Q: The target is the bacterial UPF0235 protein DDW17_04230, and the binder is a nanobody, numbered sequentially along its chain.

Target: MVKIALKVITNAKKREIKMEGSSLKIKLISSPGEGKANQELVNFLSSMFGVKKSEIKIIRGEKERKKLLSLPLDEEVFRRIIEKIQRLQ

Starting nanobody: QVQLQESGGGLVQAGGSLRLSCAASGRTSSIYAMGWFRQAPGKEREFVATIRWSDGSTYYTDSVKGRFTISRDNAKNTVYLQMNSLKPDDTAVYYCAASSVIGFGEEAFEFEAYWGQGTQVTVSS

Backbone model:
Amino acid sequence: MVKIALKVITNAKKREIKMEGSSLKIKLISSPGEGKANQELVNFLSSMFGVKKSEIKIIRGEKERKKLLSLPLDEEVFRRIIEKIQRLQ
Amino acid sequence: QVQLQESGGGLVQAGGSLRLSCAASGRTSSIYAMGWFRQAPGKEREFVATIRWSDGSTYYTDSVKGRFTISRDNAKNTVYLQMNSLKPDDTAVYYCAASSVIGFGEEAFEFEAYWGQGTQVTVSS
Repeated sequence: MVKIALKVITNAKKREIKMEGSSLKIKLISSPGEGKANQELVNFLSSMFGVKKSEIKIIRGEKERKKLLSLPLDEEVFRRIIEKIQRLQ
Repeated sequence: QVQLQESGGGLVQAGGSLRLSCAASGRTSSIYAMGWFRQAPGKEREFVATIRWSDGSTYYTDSVKGRFTISRDNAKNTVYLQMNSLKPDDTAVYYCAASSVIGFGEEAFEFEAYWGQGTQVTVSS
């Protein structure tokens, strides 16, 4: 179980996980607005990290671009998956 | 719980150097990043530097790049800030911070952080 600070960017052309400098950015297709972007975020992270949607929690920043999430992974697994994603781009 | 103890502050002439230290104790196995912030009188606390514990990656605010160096001693759970070419504008209370949130710069400290009590750095002209 790890806590992750990340930034959500809505209205993107394509869903994407991107490491830009010191920031982990999640690009989503949904417009900003209650619920839709957050549902897409959880679905996207569930798919990309191979974890259950019900185990992904938005701890803080539910209505903000900057969010604190909880994922059912350890740090090593999380970082390996991020590295793999960045290599495939 | 994590406890942080800063040391190394003081008075120094412009152009001089100081080295700050911050020792972490308590549940230090949960720390993913440590860093330094500073607060001048009448100003908000601002980010200075951070080091990621797992791989030693560093990030600095622009005004200190090339002058300040953050480093770590994993065996002592201690982070250092080497401050060179000090300017009067660097005068502030410097706070050590530690975070259990995975983030990649100052974002690691935005939501949750442990803070030291601060150490005064005064740079005279």

How does this design sit?

A: All structures and changes in binding here are predictions, not measurements. The nanobody leans mostly on CDR3. Its V101 and I102 lie along the target's K3–A5 strand, with I102 making backbone hydrogen bonds. F104 rests on the target's M19, S22 and L24, and F111 on A5, R60 and K66–L68. The binder's E107 hydrogen-bonds to S23, while its E110 and E112 form salt bridges with K66 and K3. From CDR1 and CDR2, Y32 and R52 meet the target's helical E75 and R79, and Y59 touches S22.

Q: What does the mutant with R52Y and E107D do?

A: It is predicted to improve binding and becomes the running best. The binder's Y52 still lies against the target's R79, without arginine's like charge. The shorter D107 keeps the hydrogen bond to S23 and adds a salt bridge with the target's K7. Nearby, the binder's G105 gains a backbone hydrogen bond with S22, which F104 stops touching. Either mutation could be responsible.

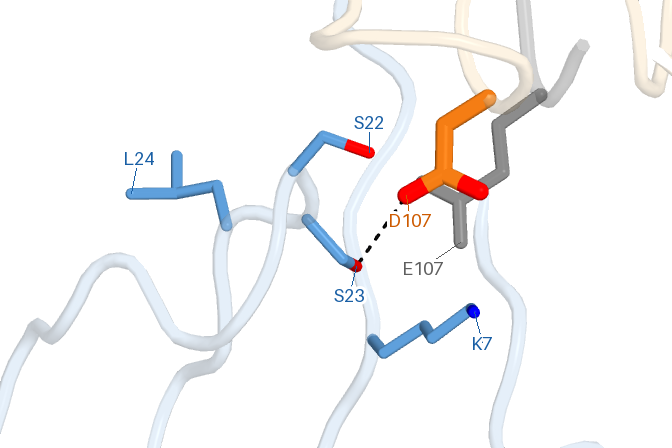
E107D beside the target's K7, S22, S23 and L24, with the old side chain gray, the new one orange and target residues blue. The close-ups each come from a single predicted structure, whose polar contacts are dashed; a bond that most other predictions lack is treated as absent in the text.

Q: And D107N on that design?

A: This is predicted to diminish binding sharply, so D107 stays. Asparagine is about the same size and still hydrogen-bonds to the target's S23, but it is neutral, and the K7 salt bridge disappears. The binder's S54 also loses a hydrogen bond to E75. The negative charge probably matters here.

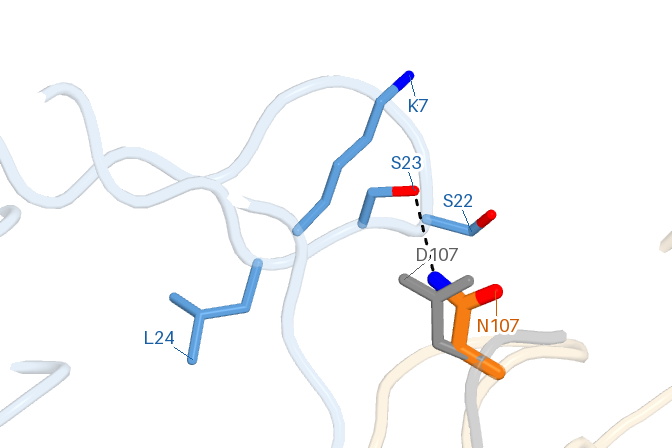
D107N with the target's K7, S22, S23 and L24.

Q: What about S57T, in CDR2?

A: The mutation is predicted to boost binding and joins the running best. The binder's S57 only grazes the target's R79, and T57 has no lasting contact at all, so the contacts don't explain the gain.

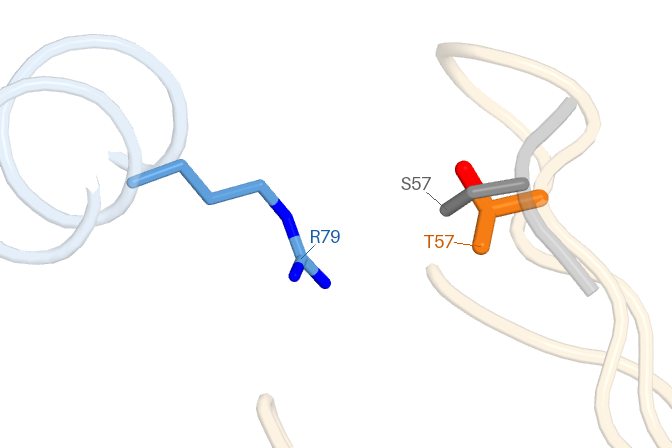
S57T shown with the target's R79.

Q: How do G105N and D107A fare together?

A: They are predicted to impair binding severely, and neither is kept. The mutant has no reliable placement on the target. Alanine cannot make D107's bonds to the target's K7 and S23, and replacing the flexible G105 may disturb its backbone bond with S22.

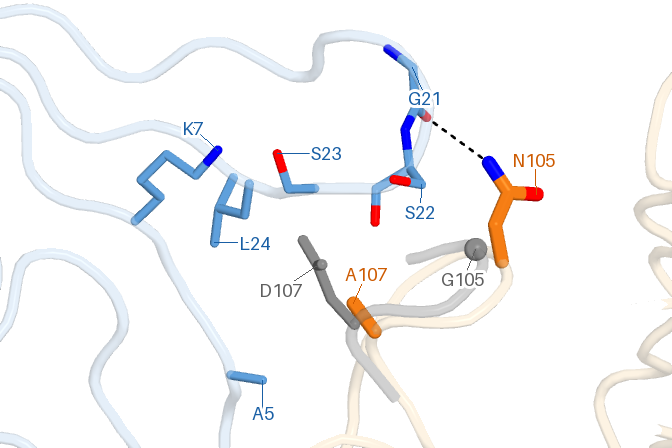
D107A and G105N near the target's K7, S22 and S23.

Q: Suppose CDR3 takes V101L, G105F and D107N.

A: That mutant is predicted to diminish binding greatly and is set aside, with its position on the target uncertain. It includes D107N, already costly alone. The larger L101 might also crowd the target's K3–A5 strand, and F105 its S22, but their effects cannot be separated.

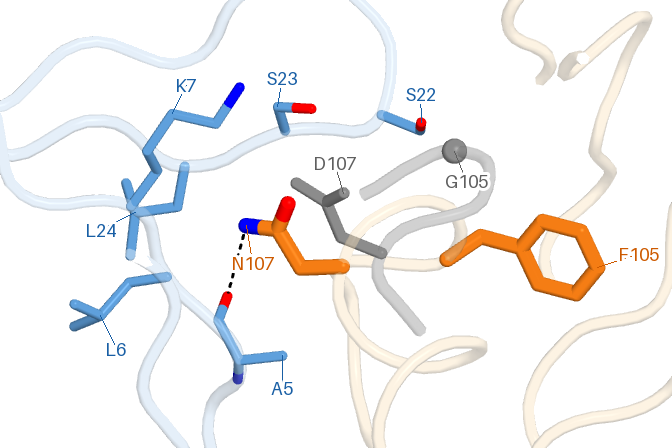
D107N and G105F beside the target's K7, S22 and S23.

Q: What happens with Y32N, in CDR1?

A: Y32N is predicted to impair binding heavily, so the running best keeps its tyrosine. The binder's N32 rests against the target's E75 as Y32 does, and F111 even regains a backbone hydrogen bond to R60. These contacts leave the loss unexplained.

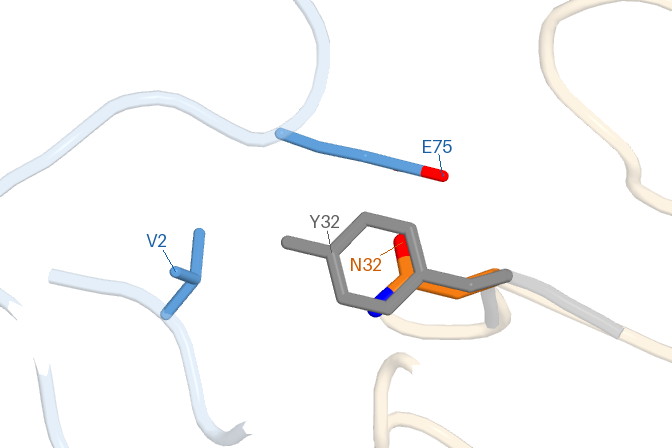
Y32N with the target's V2 and E75.

Q: And the combination of G103W, F104I and D107Y?

A: It is predicted to diminish binding steeply and is dropped. No dependable arrangement of the complex emerges. In the running best, G103 skims the target's A5, F104 lies on M19, L24 and F78, and D107 pairs with K7. Added bulk, a lost aromatic ring and a lost charge could each contribute.

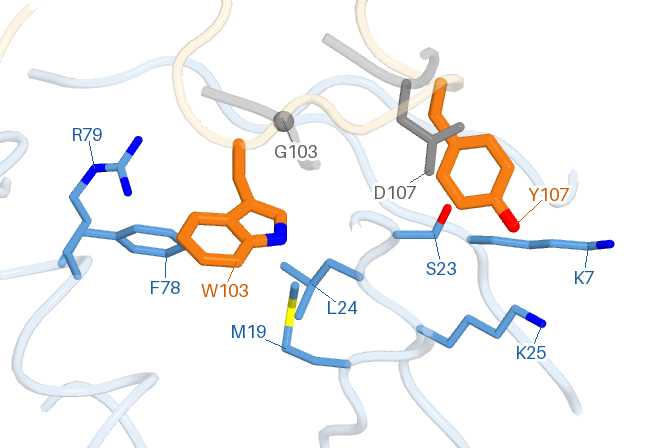
G103W and D107Y among the target's K7, M19, S23, L24, F78 and R79.

Q: What comes of Y32S, Y52R and S54R?

A: Together they are predicted to boost binding, and all enter the running best. The binder's S32 hydrogen-bonds to the target's E75, where tyrosine simply rested. R54 lies against E75, which S54 hardly reached, and R52 returns beside R79 despite the like charge.

CDR3's contacts shift too. G103 gains a backbone hydrogen bond to the target's R79, F104 trades F78 for S22, and G105 loses its backbone bond with S22. D107 gives up the K7 salt bridge and settles against A5. Neither that bridge nor a neutral residue 52 seems essential, though no single mutation can be credited.

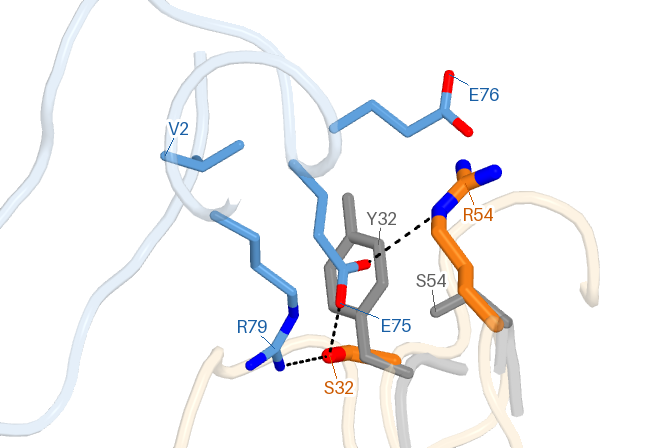
S54R and Y32S near the target's V2, E75, E76 and R79.

Q: How does D107T do in this setting?

A: It is predicted to impair binding strongly, and aspartate remains. Where the binder's D107 sits against the target's A5, T107 only brushes A5, S22 and S23. Aspartate thus seems to matter even without the salt bridge, perhaps through its fit or a looser attraction to nearby positive charge.

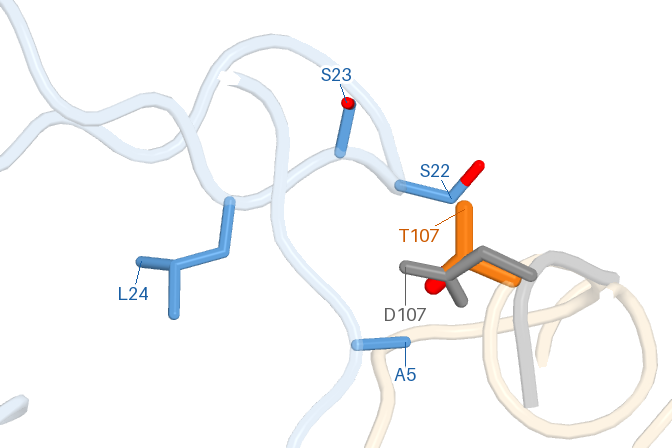
D107T with the target's A5, S22, S23 and L24.

Q: What about D107E with F111G?

A: The pair is predicted to diminish binding drastically and goes no further. The mutant finds no convincing position. Glycine removes the ring that covers the target's A5, R60 and K66–L68. That seems a likelier cause than restoring the starting glutamate, though neither mutation is isolated.

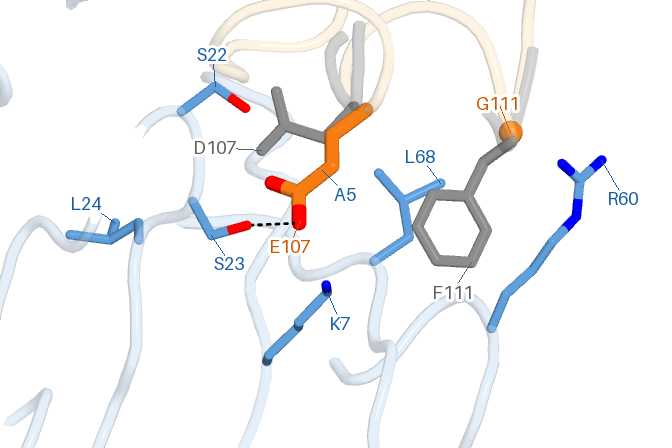
D107E and F111G with the target's A5, K7, S23, R60 and L68.

Q: And R54G, Y59F and E112D?

A: These are predicted to impair binding substantially, leaving the running best unchanged. The binder's G54 loses touch with the target's E75, while F59 sits more firmly on S22. D112 keeps the K3 salt bridge but, being shorter, no longer nestles against K3 and L68. Elsewhere in the binder, G103 loses its bond to R79 and D107 leaves A5. A salt bridge from D55 to R79 and a hydrogen bond from D107 to S23 apparently fail to compensate.

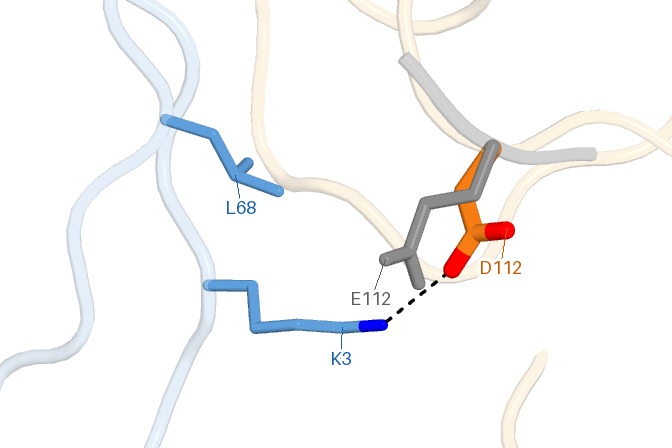
E112D beside the target's K3 and L68.

Q: What does E106H do?

A: On its own it is predicted to diminish binding by a wide margin, so E106 is retained. Neither side chain makes a stable contact with the target, but the neighboring D107 comes off the target's A5. The effect may be indirect, through the shape or charge of CDR3.

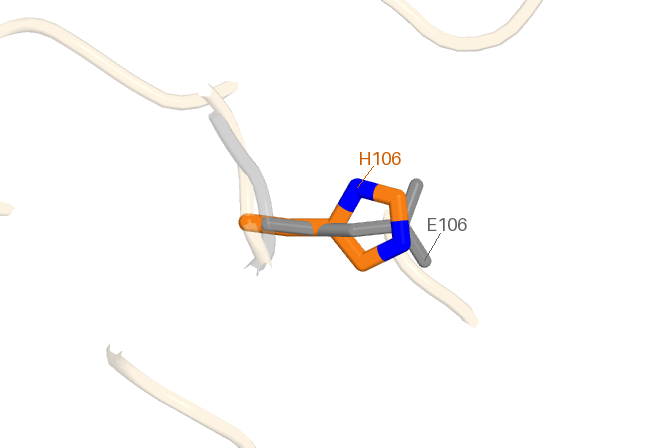
E106H, with no target residue close enough to be drawn.

Q: How about R52I, V101I and D107V?

A: This mutant is predicted to impair binding greatly and is not adopted. The binder's I52 stays on the target's R79 without the like charge, and V107 stays on A5, but I101 loses valine's contact with I4. G103 loses its bond to R79, and the binder's D55 comes near the similarly charged E83. F104 swaps S22 for F78, and G105 recovers its backbone bond with S22. Losing the aspartate is a plausible cause among several.

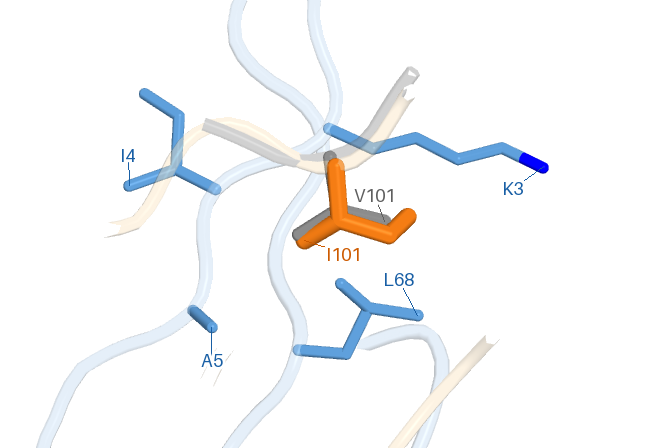
V101I against the target's K3, I4, A5 and L68.

Q: And R54S with Y59V, both in CDR2?

A: They are predicted to improve binding, and the running best takes both. The restored S54 only grazes the target's E75 and R79, giving up arginine's closer contact with E75. V59, like Y59, hardly touches S22. The contacts offer no clear reason for the gain, but R54 appears dispensable.

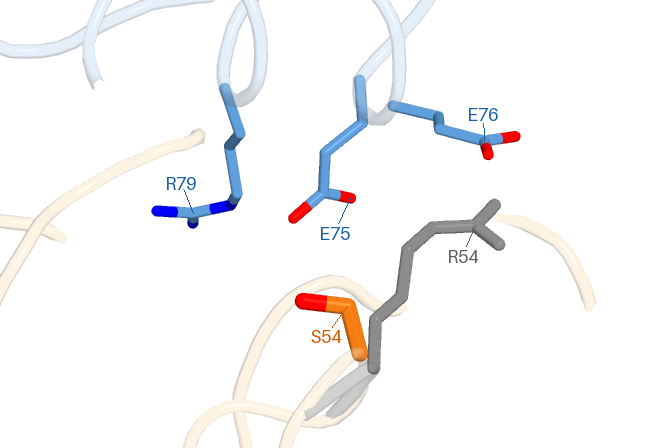
R54S near the target's E75, E76 and R79.

Q: What follows from S32A, V59Y and F111G?

A: The combination is predicted to diminish binding severely and is discarded, with no trustworthy model of the complex. Alanine lacks the hydroxyl that bonds to the target's E75, and glycine again strips the ring from the patch around R60 and L68. Y59 restores a residue at the fringe, by S22. Both mutants with F111G fare badly, which suggests the ring matters without proving it.

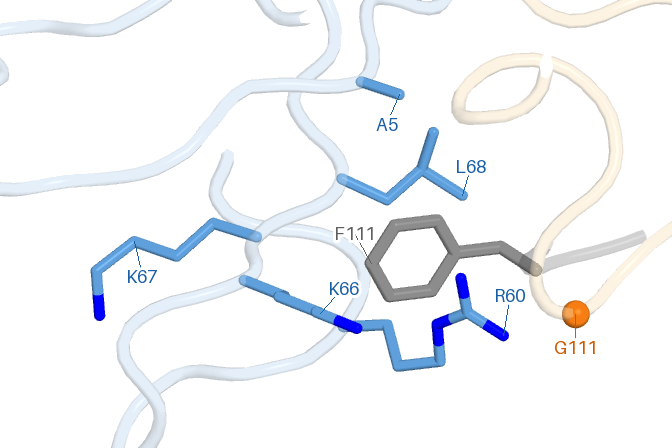
F111G with the target's A5, R60, K66, K67 and L68.

Q: What about G105V alone?

A: Valine there is predicted to impair binding sharply, so glycine stays. V105 presses on the target's S22, which G105 only skims, but other binder residues lose contacts: G103 with R79, F104 with M19, and E110 its packing against K66. A branched side chain probably distorts a loop that needs glycine's freedom.

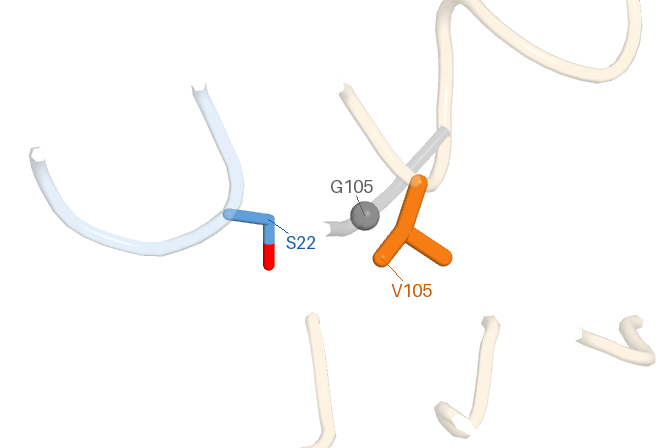
G105V beside the target's S22.

Q: And R52D with V101W?

A: This pair is predicted to diminish binding greatly and is not kept. How the mutant would sit is unclear. Aspartate might be expected to suit the target's R79, but tryptophan may be too large for V101's place against K3, I4, A5 and L68. Neither effect is seen alone.

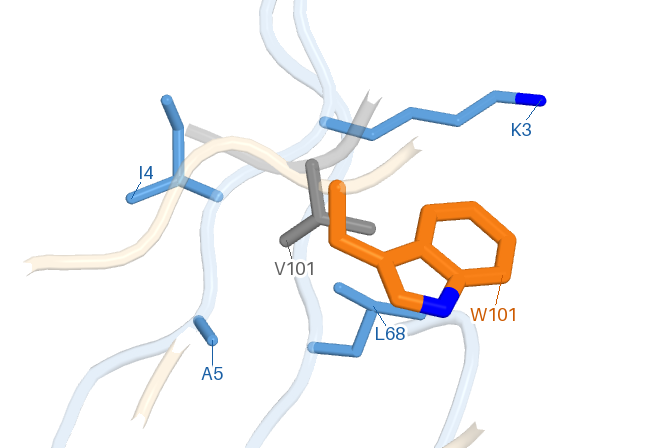
V101W with the target's K3, I4, A5 and L68.

Q: Which design is best overall?

A: The one reached with R54S and Y59V. It differs from the start by Y32S, S57T, Y59V and E107D, is predicted to improve binding greatly, and has a confidently modelled interface.

Final nanobody: QVQLQESGGGLVQAGGSLRLSCAASGRTSSISAMGWFRQAPGKEREFVATIRWSDGTTVYTDSVKGRFTISRDNAKNTVYLQMNSLKPDDTAVYYCAASSVIGFGEDAFEFEAYWGQGTQVTVSS

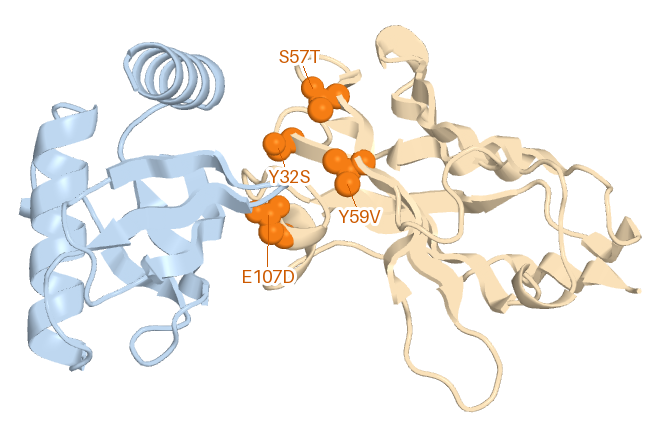
The final complex, with the target pale blue, the binder pale orange and side chains that differ from the start as orange spheres.

Q: What does this target want from a binder?

A: The predictions favor a CDR3 that lays hydrophobic side chains across the target's strands. The binder's V101 and I102 follow the K3–A5 strand, F104 covers M19, L24 and F78, and F111 covers the patch around R60 and L68. Acidic E110 and E112 complement the target's K66 and K3. Aspartate is favored at binder position 107, glycine at 105 and glutamate at 106, each backed by single mutations. Outside CDR3, the best design offers a small hydroxyl at 32 to the target's E75, tolerates R52 beside R79, and carries T57 and V59 for reasons the contacts don't reveal.

The predictions argue against neutral residues at 107, valine at 105, histidine at 106 and asparagine at 32. Less certainly, since those mutations come only in combinations, they also disfavor enlarging V101 or G103, shortening E112, and removing the rings of F104 or F111.